# Designing a minibinder against ribosomal protein S11

The target is ribosomal protein S11 from Palmaria palmata.

Target sequence: MKTNVKKTGILFVLFTSNNVICTFTNLTGDVLLWTSAGCQKSKGLKKSVSTIVYNSIIKILAKSLSLEFSYIHLKLKGLSKNKKSITKALSSTKVNLLSIQDLTALPHNGCRIARQRRL

Starting binder: HEEILEMLEELLEYLLDIKESLEEMLDFIEEMREEDDEDNDYIYENVAKQLRNMIEFTEEQIEIVERLIRRQ

The two are predicted to dock like this:
Amino acid sequence: MKTNVKKTGILFVLFTSNNVICTFTNLTGDVLLWTSAGCQKSKGLKKSVSTIVYNSIIKILAKSLSLEFSYIHLKLKGLSKNKKSITKALSSTKVNLLSIQDLTALPHNGCRIARQRRL
Amino acid sequence: HEEILEMLEELLEYLLDIKESLEEMLDFIEEMREEDDEDNDYIYENVAKQLRNMIEFTEEQIEIVERLIRRQ
Repeated sequence: MKTNVKKTGILFVLFTSNNVICTFTNLTGDVLLWTSAGCQKSKGLKKSVSTIVYNSIIKILAKSLSLEFSYIHLKLKGLSKNKKSITKALSSTKVNLLSIQDLTALPHNGCRIARQRRL
Repeated sequence: HEEILEMLEELLEYLLDIKESLEEMLDFIEEMREEDDEDNDYIYENVAKQLRNMIEFTEEQIEIVERLIRRQ
């Protein structure tokens, strides 16, 4: 039997104007964890959006590690300035990032033809 | 009773926020199906199906809470 004990999952992160929504799945698409940061909270509204993003990512990554997922593919959409908070959260945990896909970028000149672009 | 009503209204607001968040994530997953390789479509289809089931469950909970509020 040649199954690795370390598992790979997919983390979907969506930034909206008021929320950070994270969905964690396995490679077959089973949703294992879900969180939304917009409603969790508050002992006073002192935290910035970047802090909320960081804490949300740390929390869901800690839970994914407890489920033995050490490798992730990250798929995200939303305002790009929040990406720094994601990077900080990833560097703070032991989770290994295998890929990043960002759907925030504008498509080509009004065409709706799906084309793969090289980064 | 007024305390119960406030608790039910807070719960309703929480459920509405959850539903909105699930709907936004579903839209994102549907965009991934259009933008990503067709070889991965089964993953996104399964995620979308589960998100739809979660939305339906949340809608059912919202209806229950709305009825409880009306009985106060």

All structures here are computed, and every effect on binding is inferred from those models rather than measured.

## Around the target's Phe12 and Val31

The first mutant is p.Leu22Trp + p.Gln50Leu. Binder Leu22 rests on target Trp34, while Gln50 hydrogen-bonds to the backbone of target Gly29 and Val31. This variant is predicted to bind far less avidly than the running best, the starting design. No reliable complex emerges. Tryptophan may be too bulky, and leucine's side chain cannot hydrogen-bond.

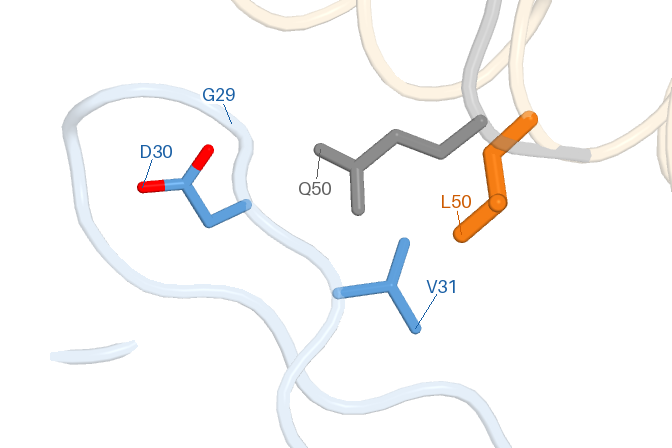
The p.Gln50Leu edit by target Gly29, Asp30 and Val31, with the old side chain gray, the new one orange and the target blue. Dashes in these pictures mark polar contacts in a single prediction; only those that persist from model to model count as bonds in the text.

In p.Ile29Tyr + p.Glu34Pro, binder Ile29 touches target Phe12, and Glu34 has no lasting contact. Predicted affinity declines sharply, and the binder's placement becomes uncertain. Tyrosine could crowd the interface, or proline could disrupt the first helix.

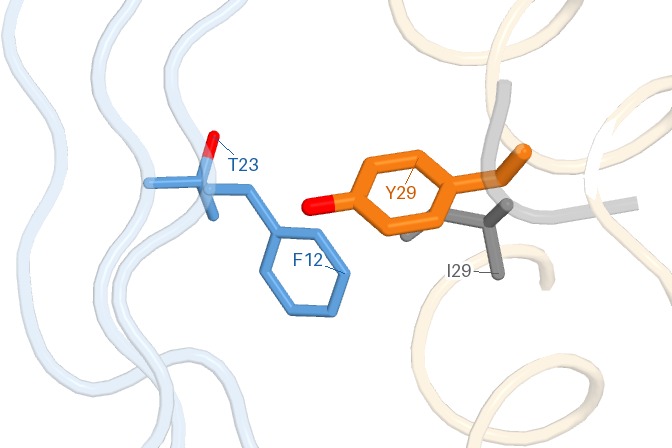
The p.Ile29Tyr edit near target Phe12 and Thr23.

Next is p.Val47Ile + p.Gln50Asn. Binder Val47 lies against target Thr25 and Gly29, near Gln50's backbone bonds. Predicted affinity roughly matches the running best, which stays. Ile47 also reaches target Phe12, and Asn50 retains the bond to Val31, so these conservative swaps seem to fit.

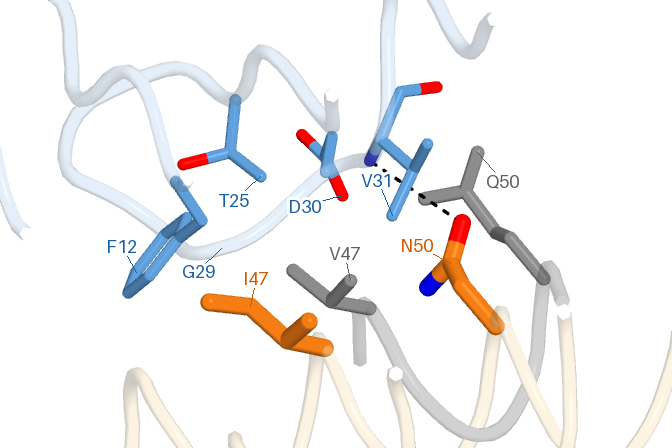
The p.Val47Ile + p.Gln50Asn edits among target Phe12, Thr25, Gly29 and Val31.

The mutant p.Glu34Asn + p.Ile43Ala changes contact-free binder Glu34 and also Ile43, which touches target Ile10 and Leu27. Relative to the running best, it weakens the predicted interaction. Ala43 reaches only target Thr28, and Asn34 touches nothing. Lost hydrophobic packing is a plausible cause.

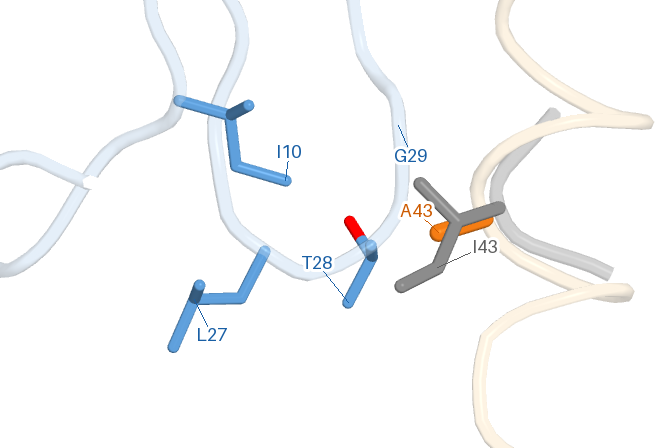
The p.Ile43Ala edit near target Ile10, Leu27 and Thr28.

In p.Met25Thr + p.Asn46Leu, binder Met25 spans target Phe12, Ile21, Cys22 and Thr23, and Asn46 hydrogen-bonds to Asp30 and the Thr28 backbone. Following these edits, the binder is expected to bind less tightly. Thr25 trades that packing for a hydrogen bond to target Trp34, and Leu46 only touches Gly29. Either loss could matter.

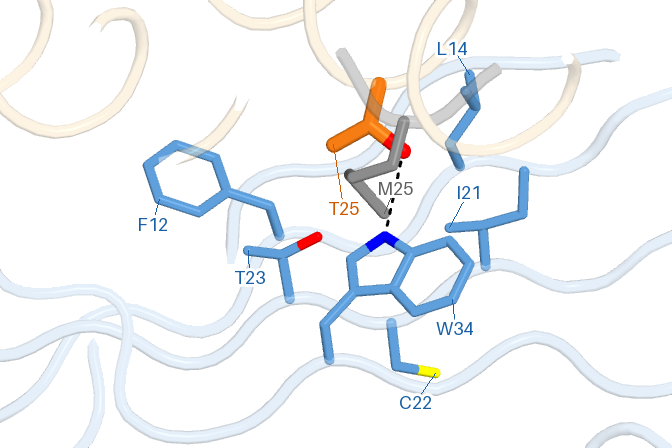
The p.Met25Thr edit by target Phe12, Ile21, Thr23 and Trp34.

The mutant p.Glu38Pro + p.Gln50Asn pairs contact-free binder Glu38 with Gln50, the partner of target Gly29, Asp30 and Val31. It is predicted to bind more avidly and becomes the running best. Asn50 bonds to the Val31 backbone, and binder Val47 gains a backbone bond to Gly29. Both also appeared without benefit alongside Ile47, so Pro38 may help by steadying the start of the second helix, though neither edit is tested alone.

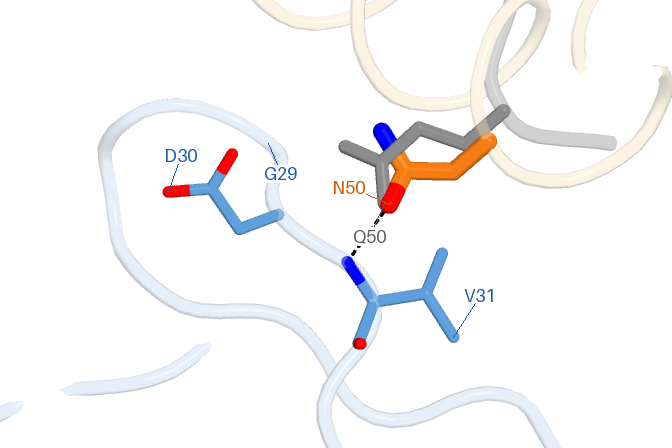
The p.Gln50Asn edit beside target Gly29, Asp30 and Val31.

## Between the target's Trp34 and Leu103

In p.Leu22Val + p.Glu35Asp, binder Leu22 touches target Trp34, and Glu35 touches Leu103 and Leu106. Predicted affinity holds steady, and the edits are not kept. Val22 still meets Trp34, while Asp35 gives up Leu106 but hydrogen-bonds to target Gln101. Both sites apparently tolerate shortening.

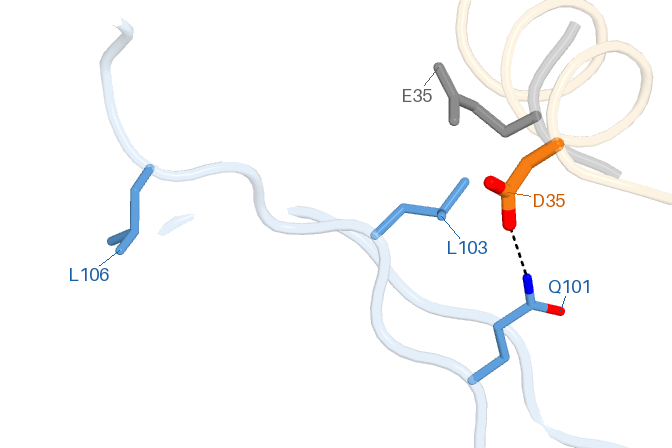
The p.Glu35Asp edit near target Gln101, Leu103 and Leu106.

Next, p.Leu22Met + p.Ile29Tyr alters binder residues resting on target Trp34 and Phe12, respectively. Predicted affinity falls far below the running best, with no dependable pose. Tyr29 has now accompanied this result twice, which suggests its ring does not fit, although Met22 may contribute.

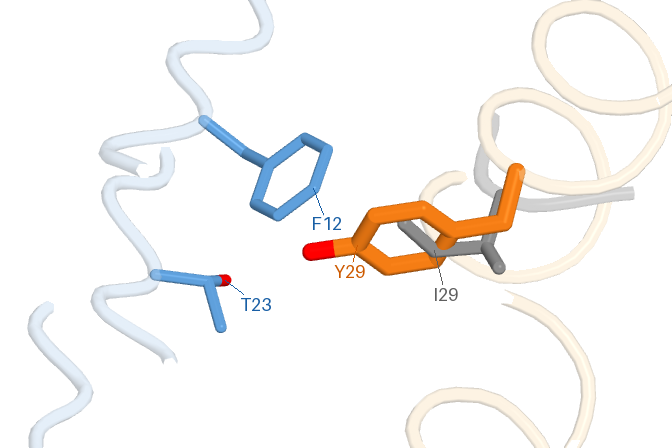
The p.Ile29Tyr edit beside target Phe12 and Thr23.

In p.Phe28Ile + p.Met54Phe, binder Phe28 nestles among target Phe12, Leu14, Lys75, Leu76, Lys77 and Leu103, and Met54 touches Trp34. Relative to the running best, the modelled interaction is weaker. Ile28 keeps only Leu14 and Lys77, and Phe54 shifts to target Val31. Isoleucine probably underfills the space the ring occupied.

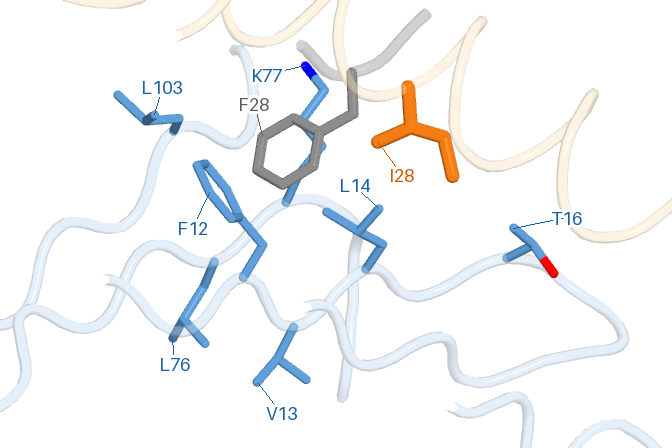
The p.Phe28Ile edit among target Phe12, Leu14, Lys77 and Leu103.

The mutant p.Met32Phe + p.Asn50His replaces binder Met32, against target Lys75 and Leu103, and Asn50, bonded to the Val31 backbone. The binder is then expected to bind less tightly. Phe32 adds target Phe12, Leu76 and Gln101, but His50 bonds to Asp30 in place of Val31. The lost backbone bond may outweigh the extra packing.

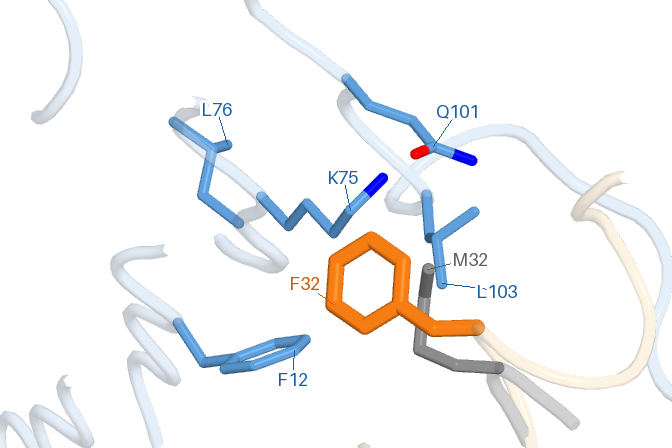
The p.Met32Phe edit among target Phe12, Lys75, Gln101 and Leu103.

## The first helix and the target's Thr16 to Val31

In p.Glu2Ser + p.Tyr14Asp, neither original binder residue holds a contact with the target. This variant is predicted to bind more avidly and becomes the running best. The new residues touch nothing either, and binder Ser21 loses a hydrogen bond to target Asn19, so contacts do not explain the gain.

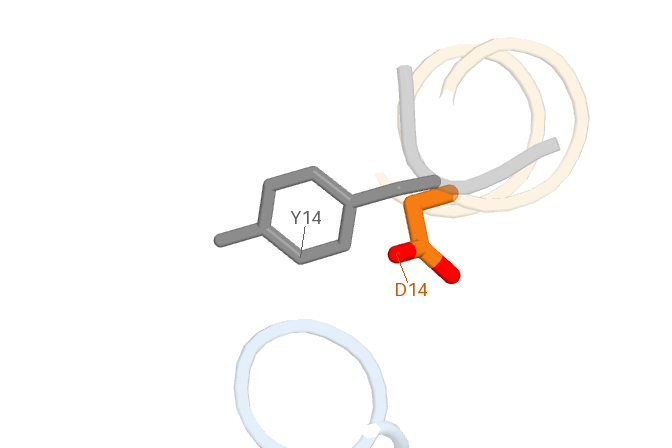
The p.Tyr14Asp edit, with no target residue close enough to draw.

Next comes p.Glu24Gly + p.Asn46Leu. Binder Glu24 touches target Thr16, and Asn46 bonds to Thr28 and Asp30. Predicted affinity drops steeply. Gly24 just grazes target Leu14, Leu46 packs without hydrogen bonds, and binder Val47 and Asn50 lose their bonds to the target backbone. The polar network seems to unravel, and glycine may also loosen the helix.

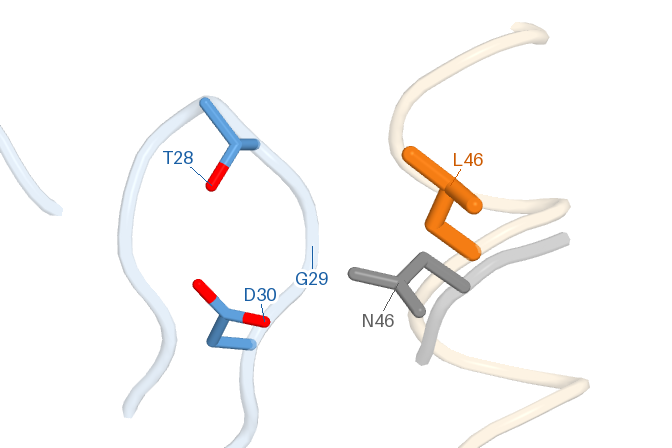
The p.Asn46Leu edit by target Thr28, Gly29 and Asp30.

In p.Asp17Ser + p.Met25Leu, binder Asp17 forms a salt bridge with target Lys41, and Met25 covers the patch from Phe12 to Thr23. Predicted affinity decreases relative to the running best. The bridge disappears, and Leu25 retains only target Ile21 and Thr23. Lost charge pairing or leucine's shorter reach could be responsible.

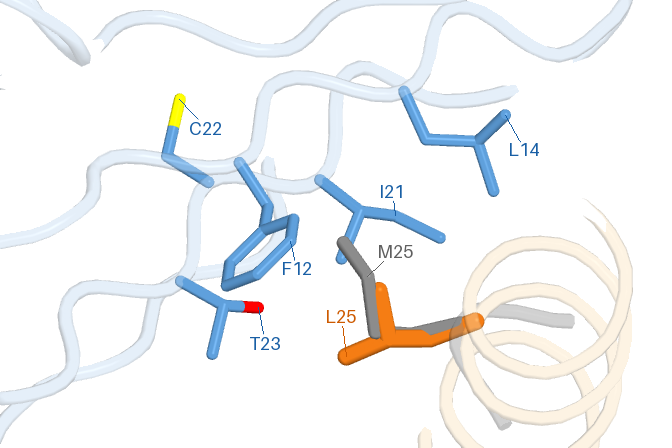
The p.Met25Leu edit near target Phe12, Ile21, Cys22 and Thr23.

The mutant p.Leu22Val + p.Asn50Lys changes binder Leu22, on target Trp34, and Asn50, bonded to Val31. It makes the predicted interaction weaker than the running best. Val22 keeps its contact, but Lys50 merely leans on Val31, and binder Asn46 loses its bond to target Asp30. Since Val22 was tolerated earlier, lysine is the likelier cause.

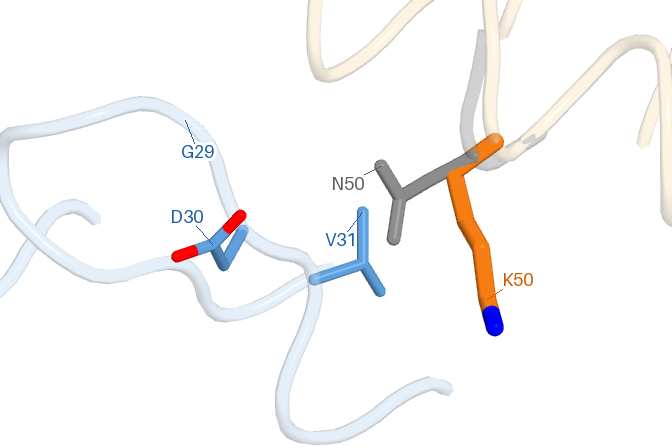
The p.Asn50Lys edit beside target Gly29, Asp30 and Val31.

## Along the target's Ile21, Ser36 and neighboring surfaces

In p.Ser21Ala + p.Glu24Leu, binder Ser21 touches target Ile21 and Trp34 and hydrogen-bonds to Ser36, while Glu24 touches Thr16. The binder should, by prediction, bind about as tightly as the running best, which stays. Ala21 keeps the packing, and Leu24 moves to target Ile21. The serine's bond looks dispensable.

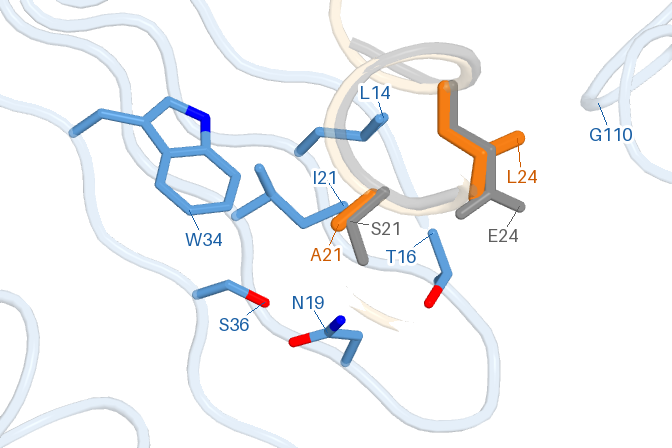
The p.Ser21Ala + p.Glu24Leu edits near target Thr16, Ile21, Trp34 and Ser36, with the old binder laid onto the new pose.

The mutant p.Ser21Ala + p.Asp37Gly combines the same serine edit with one at binder Asp37, a loop residue without target contacts. It is expected to bind about as well as the running best and is not kept. Ala21 again touches target Ile21 and Trp34, and Gly37 touches nothing, suggesting that both sites are forgiving.

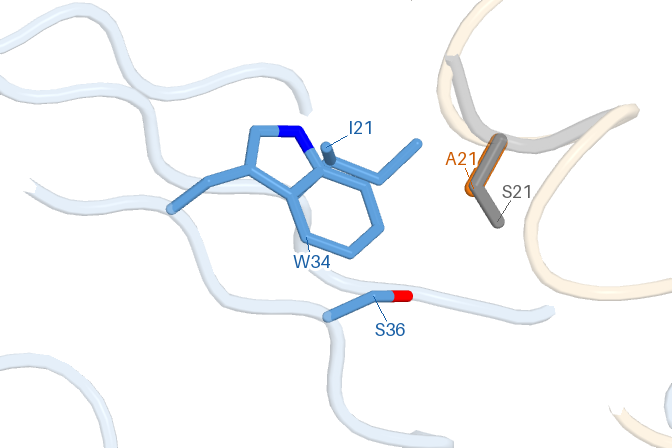
The p.Ser21Ala edit by target Ile21, Trp34 and Ser36, with the old binder laid onto the new pose.

In p.Glu10Arg + p.Met25Phe, binder Glu10 has no target contact, and Met25 lies across target Phe12, Ile21, Cys22 and Thr23. Predicted affinity declines greatly. Phe25 reaches target Leu14 and Trp34, but binder Ile18 and Ser21 lose Trp34. The rigid ring may displace its neighbors, though the charge reversal at contact-free Arg10 could also count.

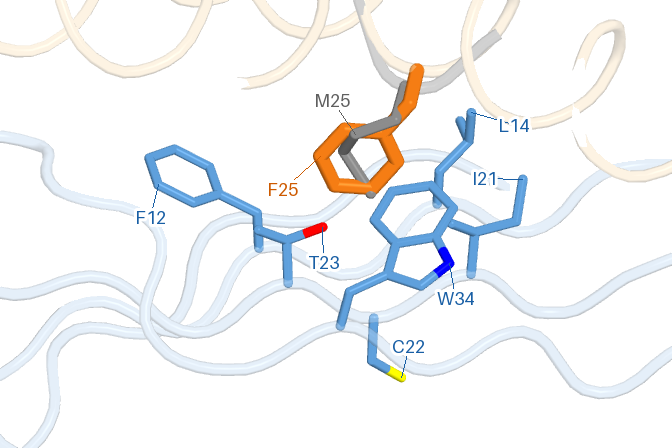
The p.Met25Phe edit among target Phe12, Leu14, Ile21 and Trp34.

Next, p.Ser21Ala + p.Val47Ile changes binder Ser21, bonded to target Ser36, and Val47, on Thr25 and Gly29. Predicted affinity is about level with the running best, which stays. Ala21 packs as before, and Ile47 adds target Phe12 while keeping the backbone bond to Gly29. There seems to be room for the extra carbon but little reward.

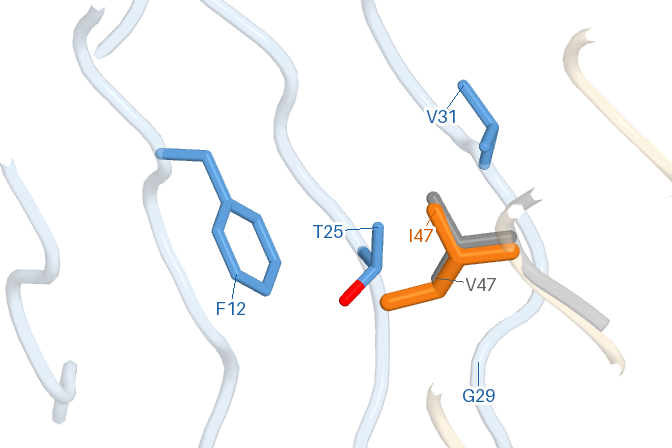
The p.Val47Ile edit among target Phe12, Thr25, Gly29 and Val31.

In p.Glu24Asp + p.Glu35Asp, binder Glu24 touches target Thr16, and Glu35 touches Leu103 and Leu106. The modelled interaction is neither stronger nor weaker than the running best, so the edits are dropped. Asp24 keeps Thr16 and Asp35 keeps Leu103, suggesting that length matters little at either site.

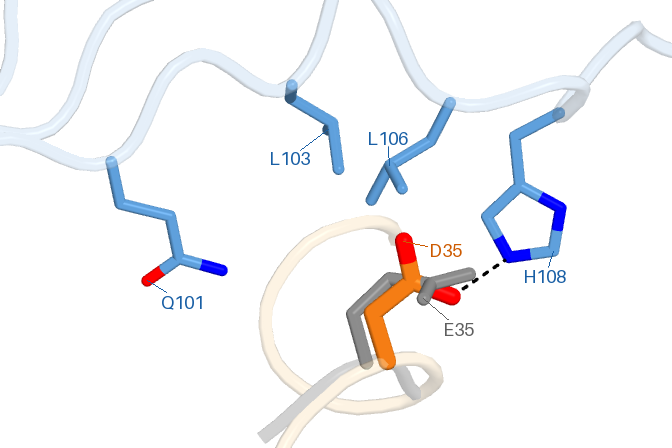
The p.Glu35Asp edit near target Leu103, Leu106 and His108.

## The whole interface

The best design overall carries p.Glu2Ser + p.Tyr14Asp + p.Glu38Pro + p.Gln50Asn. Its complex is confidently modelled, and it is predicted to bind better than the starting design.

Final binder: HSEILEMLEELLEDLLDIKESLEEMLDFIEEMREEDDPDNDYIYENVAKNLRNMIEFTEEQIEIVERLIRRQ

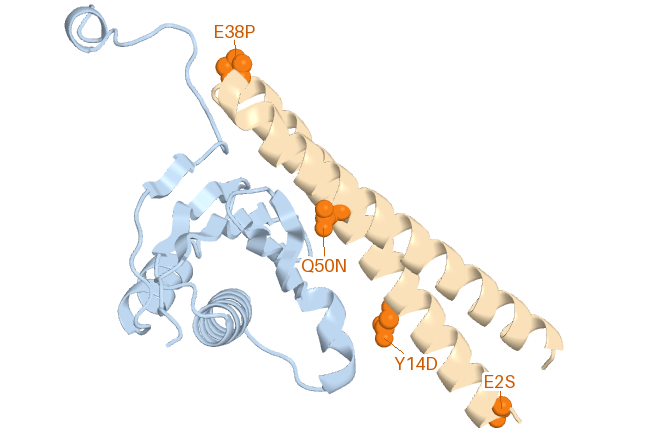
The final complex, with the target pale blue, the binder pale orange and the side chains that differ from the start as orange spheres.

Because edits always came in pairs, lessons about single positions are inferences. The predictions favor a hydrophobic core on the binder's first helix: flexible Met25 across target Phe12 and Ile21 to Thr23, aromatic Phe28 between Phe12 and Lys77, and Ile29 and Met32 alongside. Binder Ile18, Leu22 and Met54 cover target Trp34, and Ile43 meets Leu27.

On the second helix, they favor amides at binder positions 46 and 50 to hydrogen-bond with the target from Thr28 to Val31, with valine or isoleucine at 47. The best design also keeps salt bridges from binder Asp17 and Glu31 to target Lys41 and Lys77, and carries Ser2, Asp14 and Pro38 away from the contacts. Binder positions 21, 24 and 35 accept modest changes.

The predictions argue against new aromatic rings at binder positions 22, 25 and 29, smaller side chains at 25, 28 and 43, and loss of the amides at 46 and 50. They also discourage glycine at 24 and proline at 34, both within the first helix.